# A helical minibinder against glycine cleavage system H protein

The binder covered a surface of bacterial glycine cleavage system H protein where strands and loops present valines and a phenylalanine among acidic side chains, with a further acidic patch on a nearby helix.

Target sequence: MNIPADLRYTKDHEWVRLENGVATIGITDYAQGELGDIVFVEMDVAEGDEVEAEAAFGTVEAVKTVSELFAPLAGTVESINEDLEDAPETVNSAPYGDGWMIRITTDDDGSGLMSAEEYAHMIGADS

Starting binder, 86 residues: PLSPKEVRTLKSLVKAQARVIEFKKQMSDKSELKNDEDLFERLEKKFLKIMKKYFEEGSDNEEVDYLYEIAKKLKKIFDELVAANQ

Predicted starting complex, target first:
């Protein structure tokens, strides 16, 4: 179970990498394992859209279940990972790398999100 | 007419439906078979929503027509797999 120490996390199993006012967002290694093989990813937002924290921005269709994707922070959509349209399985193979989903421009510093240690405790990975 | 993105979405949905069929051929757990049926139906619903727009606009696009023919074949294959697992 990979939980990078330099990321912030949500209770809905999203991760956030904050760099220079831009949040890169995806789902965790734990979440992709619980979903199983991902067959389709749909983004319900476009570049320039404003999103509120906890608002749905897309959907993941997987073998075991479907999951909505929620924005961890408020901001403006800067970009969407269009590669997931052709290769949704990248979310399974590289959830923290090429499997990223959206980037938003935000003034939020992520202090309200979980640390890696808090997230690991929540999913029972620290025992 | 359908946008280039809408055509790519149709292609993604056909690939997803085909992937669900592959999973169903490999599975023996009946509870997972039910989940596969729900997944296929959701993908099919998304596909047909875009196709409804395509038909209503009266567009003539060979790639879209081909994707529709593939989707119909995939539906038939899926229904046969469901029936065989009864």
């Amino acid at each position: 179970m990979n939980i990078p120490a330099d990321l912030r996390y949500t209770k809905d199993h999203e991760w956030v990498r904050l760099e220079n006012g831009v949040a890169t967002i995806g789902i965790t290694d734990y979440a992709q394992g619980e979903l199983g093989d991902i067959v389709f990813v749909e983004m319900d937002v476009a570049e320039g859209d404003e999103v509120e924290a906890e608002a749905a921005f897309g959907t993941v269709e997987a073998v075991k279940t479907v999951s909505e994707l929620f924005a961890p922070l408020a901001g403006t959509v800067e970009s969407i990972n269009e590669d997931l349209e052709d290769a949704p399985e990248t979310v399974n193979s590289a959830p923290y790398g090429d499997g990223w989903m959206i980037r938003i421009t935000t003034d939020d510093d992520g202090s309200g999100l979980m640390s890696a240690e808090e997230y690991a405790h929540m999913i029972g990975a620290d025992s | 007419p359908l946008s280039p993105k809408e055509v790519r979405t149709l292609k993604s949905l056909v690939k997803a439906q085909a992937r669900v069929i592959e999973f169903k051929k490999q599975m023996s757990d009946k509870s997972e078979l039910k989940n596969d049926e729900d997944l296929f139906e959701r993908l099919e619903k998304k596909f047909l929503k875009i196709m409804k727009k395509y038909f209503e606009e009266g567009s003539d696009n060979e790639e879209v027509d081909y994707l529709y023919e593939i989707a119909k074949k995939l539906k038939k294959i899926f229904d046969e797999l469901v029936a065989a697992n009864q």

Binder helix 1 ran from target E85 and D86, across F40 and V39, to the target's loop residues D37 and V63. Helix 2 shared target V39 and F40 and also reached E42, E61 and V66 on the target's strands.

All structures and outcomes here came from computational prediction, and none from an assay. Each trial was compared with its parent, the best design up to that point.

## The acidic strand and the valine patch

Trial 1 was R42→K, and my read on the prediction was a probable loss in affinity. On binder helix 2, R42 had formed a salt bridge with target E61 and rested against target V66, whereas lysine only grazed them. The charge was unchanged, which suggested that arginine's longer reach and broad guanidinium group mattered. The parent kept R42.

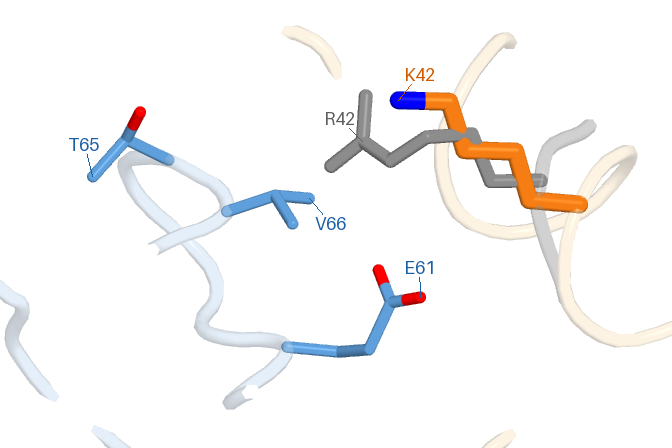
R42→K near target E61, T65 and V66, with the old side chain in gray, the new one in orange and target residues in blue. These views use one predicted model apiece and draw its polar contacts as dashes; a bond that most other predictions lack is treated as absent in the text.

Trial 2 combined K5→L/F23→G/R42→V, and due to these mutations the predicted interaction was severely undermined. In the parent, K5 had paired with target E85, F23 had covered target D37 and V63, and R42 had engaged target E61 and V66. The variant could not be placed reliably and was dropped. Losing complementary charges and a large ring was a plausible cause, though their shares could not be separated.

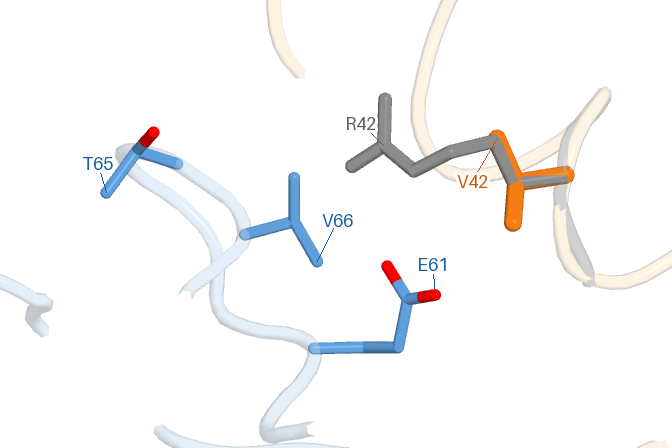
R42→V laid onto the parent's pose, beside target E61, T65 and V66.

With L13→Y/F23→L/R42→K, in trial 3, the binder was predicted to hold the target far less avidly. The mutations altered side chains that had met target F40, D37 and V63, and E61 and V66, respectively, and no dependable pose emerged. R42→K alone had cost less, so the helix 1 changes probably added to the damage, singly or in combination. The parent stayed.

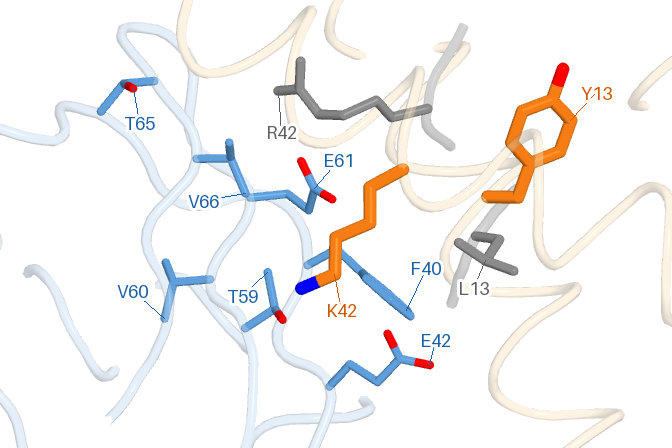
R42→K and L13→Y laid onto the parent's pose, with target residues including F40, E61 and V66.

Trial 4, R19→Y, read as a large loss in predicted affinity and was discarded. R19 on binder helix 1 had lain against target V39, but the tyrosine variant had no convincing placement. A rigid ring may have fitted poorly where a flexible, positive side chain could bend around the valine on this acidic surface.

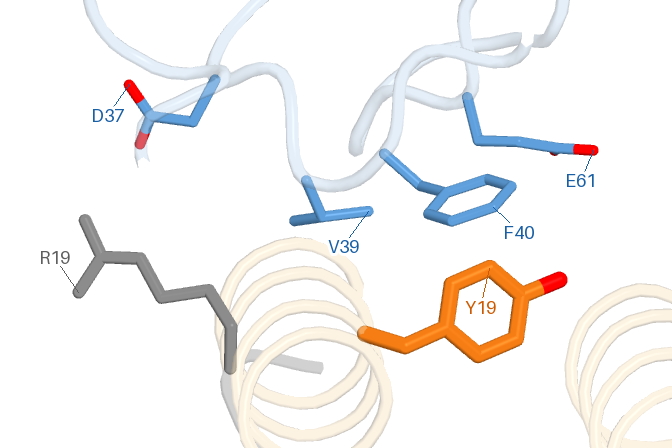
R19→Y laid onto the parent's pose, near target D37, V39, F40 and E61.

## Helix 1 and the helix behind the interface

Due to L67→Y, in trial 5, the modelled interaction was reinforced, and the variant became the parent. Position 67 sat on binder helix 3, where neither leucine nor tyrosine made lasting contact with the target. The contacts did not explain the gain, although an effect on the binder's own fold was possible.

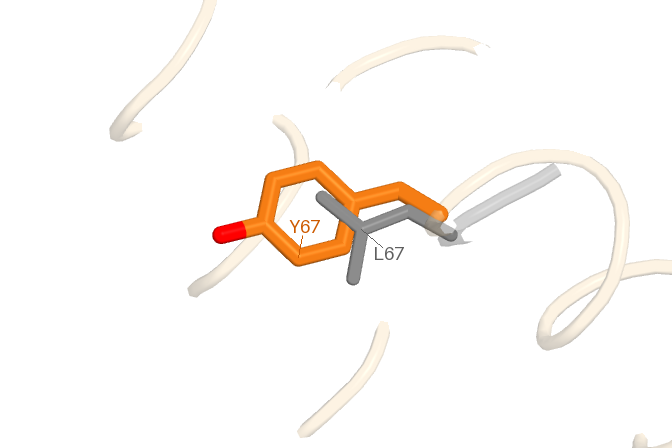
L67→Y, with no target residue close enough to be drawn.

With R8→N/A16→I, in trial 6, the binder was expected to bind much less avidly. Binder R8 had formed a salt bridge with target E85, and A16 had sat against target V39. The variant's pose was too uncertain to interpret. Asparagine removed a charge and branched isoleucine may have crowded a close fit, so either could have been responsible. Neither was kept.

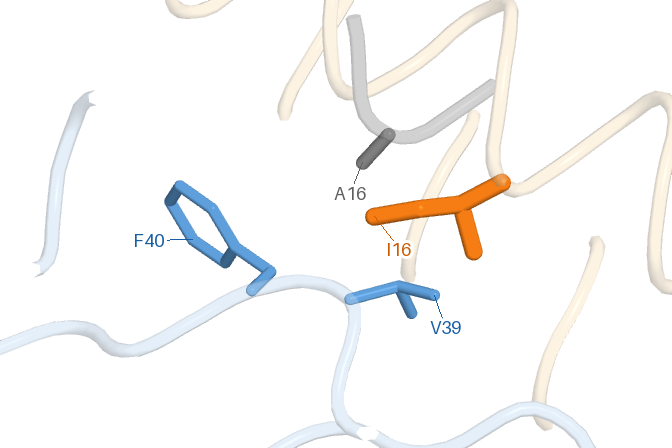
A16→I beside target V39 and F40.

My read on trial 7, S12→A, was probably no real difference in computed affinity. Binder S12 had touched target F40 and hydrogen-bonded to the backbone of target E85. Alanine kept the ring contact and gave up the hydrogen bond, which therefore seemed dispensable. The parent retained serine.

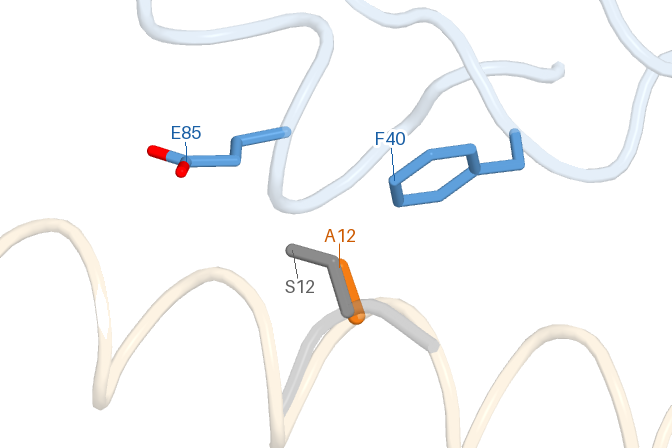
S12→A beside target F40 and E85.

Trial 8 introduced F23→L/I70→E, which strengthened the predicted interaction, and both mutations were carried forward. In this parent, F23 had spread over target D37, V39 and V63, while the smaller leucine met only D37. Binder position 70, on helix 3, had no persistent target contact before or after. The contacts offered no clear reason for the gain, and neither mutation could be credited alone.

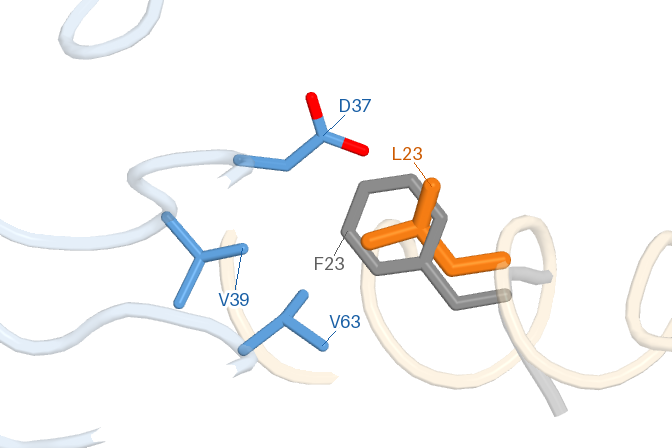
F23→L near target D37, V39 and V63.

## Around target V39, F40 and E61

With A16→G/R42→T, in trial 9, the modelled binder held the target less avidly, so the parent stood. Glycine scarcely reached target V39, on which alanine's methyl group had rested. Threonine only brushed target E61, losing arginine's salt bridge and its contact with target V66. Both replacements appeared too short, and glycine may also have loosened helix 1.

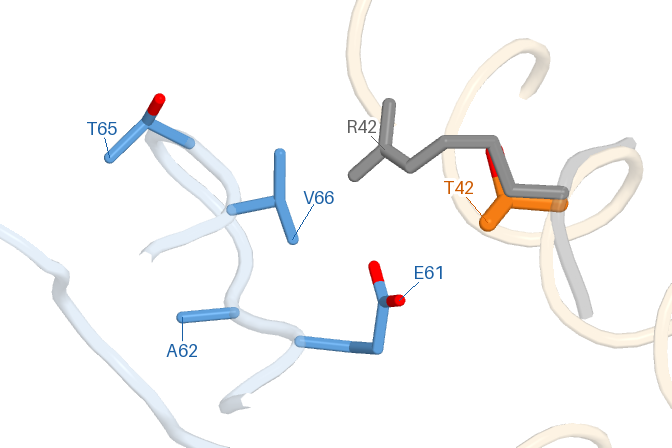
R42→T near target E61, A62, T65 and V66.

I read trial 10, A16→I/R19→V/R42→K, as a steep fall in predicted affinity. Binder A16 and R19 had both leaned on target V39, and R42 on target E61 and V66. No reliable complex was obtained, and the variant was set aside. Placing β-branched residues on neighbouring helical turns may have disturbed the fit over the valine, adding to the cost already seen for lysine at 42.

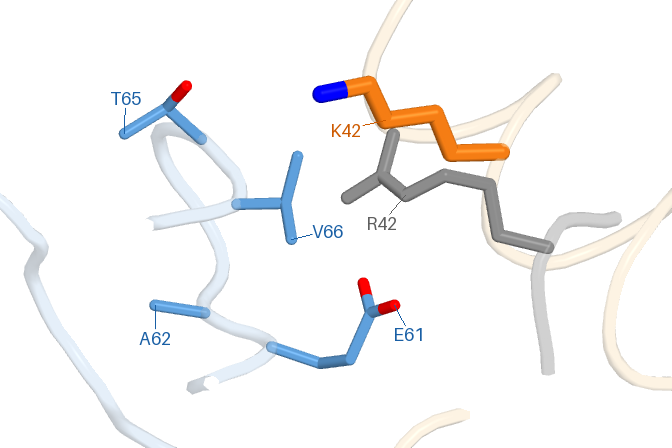
R42→K laid onto the parent's pose, near target E61, A62, T65 and V66.

Due to S12→M/A16→S/N35→V, in trial 11, the computed interaction was greatly weakened. Binder M12 lay against target E85 and D86, giving up serine's contact with target F40 and its backbone hydrogen bond. S16 touched target V39 and F40 and hydrogen-bonded to the V39 backbone. On helix 2, N35 had skimmed target V63 and K64, and valine skimmed only V63.

Elsewhere, binder K5 gained a salt bridge with target E85, while binder L39 lost contact with target V63. The new polar contacts apparently did not make up for the altered packing, and the parent was unchanged.

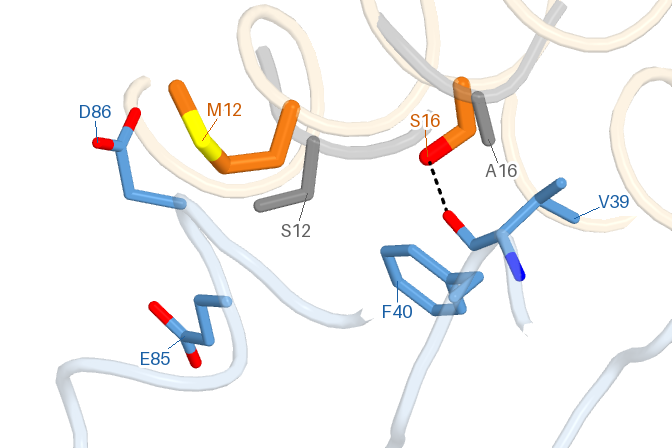
S12→M and A16→S beside target V39, F40, E85 and D86.

## Helix 3 and the face shared by helices 1 and 2

With K73→R, in trial 12, the binder was predicted to bind about as before. This exchange preserved a positive charge on helix 3, and neither residue engaged the target steadily, which was consistent with the flat result. It was not adopted.

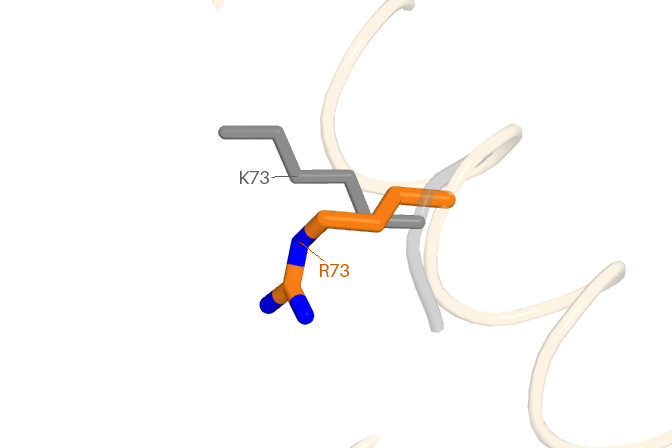
K73→R, with no target residue near enough to be drawn.

My read on trial 13, L13→K/L39→H/K46→Q, was a large loss in modelled affinity. Binder L13 had rested on target F40, and L39 on target V39, E61, A62 and V63. Binder K46 had lain along target F40 and E61, forming salt bridges with target E42 and E61. The variant found no trustworthy pose and was dropped. Making the hydrophobic contacts polar while removing a complementary charge offered a likely joint explanation.

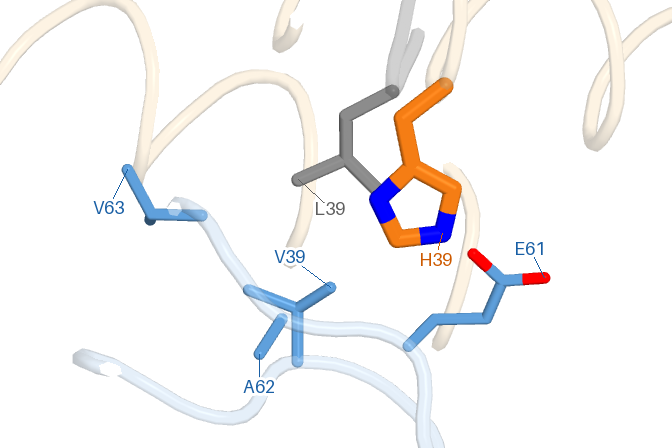
L39→H laid onto the parent's pose, among target V39, E61, A62 and V63.

Due to S12→A/R19→K/D36→L, in trial 14, the predicted interaction was reinforced, and all three mutations entered the parent. A12 kept the contact with target F40 without serine's hydrogen bond, and K19 lay against target V39 as arginine had. On helix 2, D36 had hardly reached target V63, whereas leucine settled against it.

Replacing a carboxylate with a hydrophobic group beside a valine, on an acidic target, seemed the likeliest benefit. S12→A had been neutral in an earlier parent, but neither of the other mutations was tested alone.

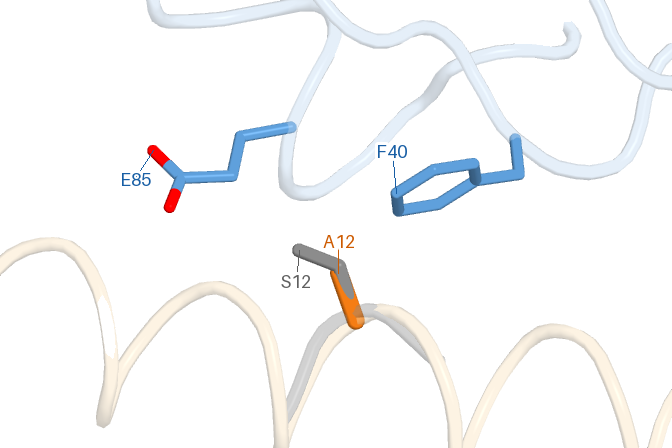
S12→A with target F40 and E85.

With A12→V/A16→M/R42→N, in trial 15, the binder was expected to bind far less avidly. The binder's alanines had fitted against target F40 and V39, and R42 had reached target E61 and V66. The new arrangement could not be resolved with confidence. Larger residues may have pushed helix 1 away, while asparagine could not supply the salt bridge. The parent stayed.

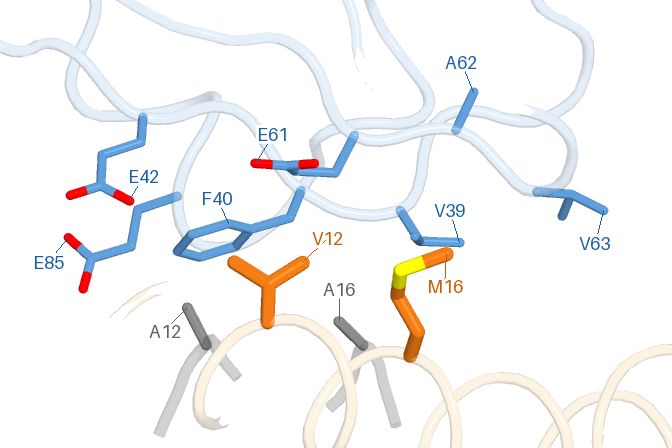
A16→M and A12→V, with target residues including V39, F40, E61 and E85.

Trial 16, A16→L, read as a sharp drop in predicted affinity and was not kept. Alanine had nestled against target V39, and the leucine variant could not be positioned reliably. This mutation isolated binder position 16 and suggested that it had little room, even for a hydrophobic side chain. Crowding would also fit the isoleucine and methionine variants, while the glycine and serine results remained entangled with other mutations.

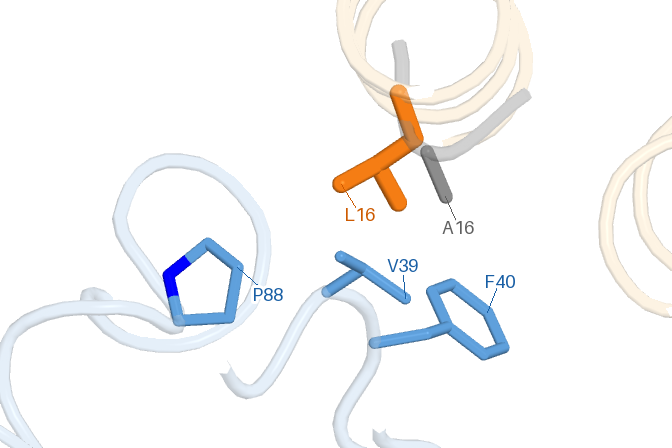
A16→L near target V39, F40 and P88.

## The periphery and the loop at target V63

Trial 17 made K34→E/A71→G, which left the computed interaction essentially undisturbed. Binder positions 34, on helix 2, and 71, on helix 3, had no stable target contact in either design. That may be why a charge reversal and a lost methyl group were tolerated. Neither was carried forward.

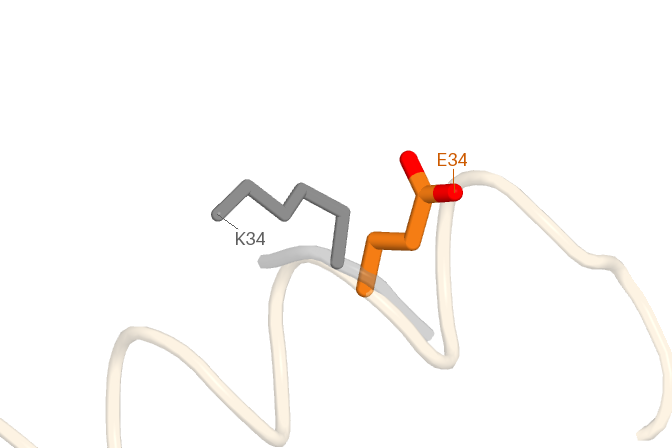
K34→E, with no target residue close enough to appear.

With L39→W, in trial 18, the binder was predicted to hold the target much less avidly. Leucine on helix 2 had fitted against target V39 and E61, but the tryptophan variant had no credible pose. The indole was probably too bulky for this site, and the parent kept leucine.

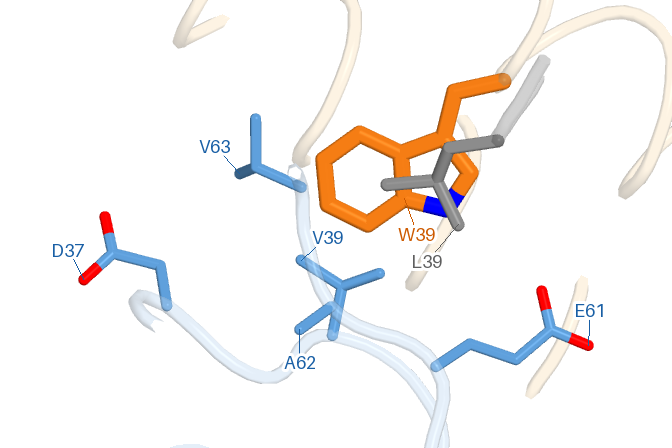
L39→W among target D37, V39, E61, A62 and V63.

My read on trial 19, L23→V, was probably no real change in predicted affinity. Binder position 23 exchanged its contact with target D37 for one with target V63, while binder K19 gained packing and a salt bridge with D37. These shifts may have offset one another, and the parent retained L23.

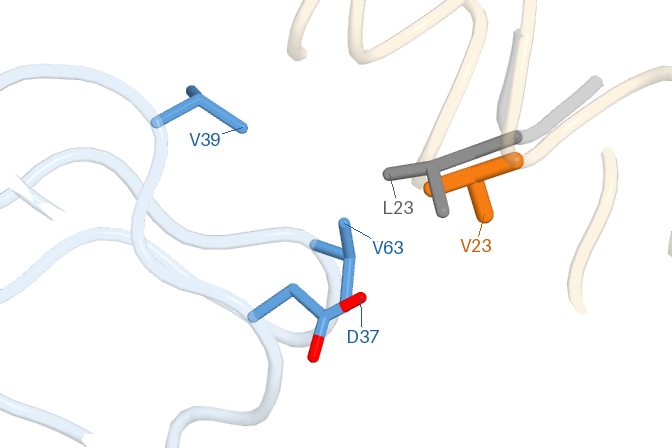
L23→V near target D37, V39 and V63.

## What this surface wants from a binder

The best design came from trial 14 and carried S12→A/R19→K/F23→L/D36→L/L67→Y/I70→E. It was predicted to be far better than the start, with a confidently modelled interface.

Final binder sequence: PLSPKEVRTLKALVKAQAKVIELKKQMSDKSELKNLEDLFERLEKKFLKIMKKYFEEGSDNEEVDYYYEEAKKLKKIFDELVAANQ

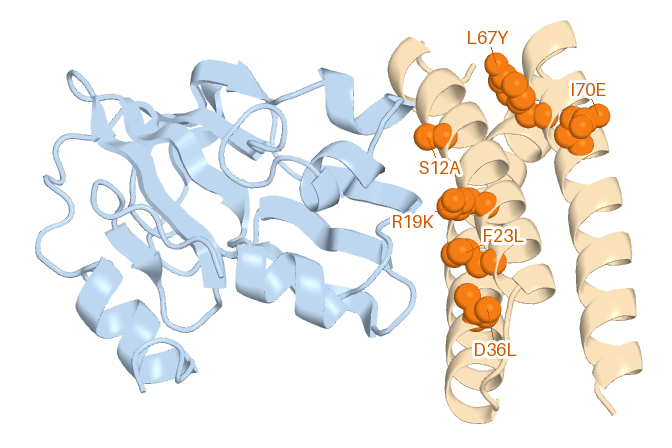
The whole final complex, with the target in pale blue, the binder in pale orange and side chains that differ from the start as orange spheres.

The predictions favored a closely fitted, largely nonpolar centre. Binder T9, A12, L13 and L43 covered target F40, while binder A16, K19 and L39 covered target V39, and L36 extended the patch to target V63. Alanine fared best at binder position 16 and leucine at 39. Position 12 accepted alanine or serine, 19 suited a long, flexible cation, and 23 accepted leucine or valine.

Around that centre, the predictions favored positive side chains facing the target's acids: R8 at target E85, K46 at target E42 and E61, and R42 at target E61, where arginine outperformed lysine. Binder K15 added a hydrogen bond to the backbone of target D86. Tyrosine at binder position 67 also helped, for reasons the contacts did not reveal.

The clearest things to avoid, by these predictions, were added bulk at binder positions 16 and 39, tyrosine at 19 and a shorter side chain at 42. Enlarging position 12, replacing L13 and neutralizing R8 or K46 also accompanied large predicted losses, though only in combination with other mutations.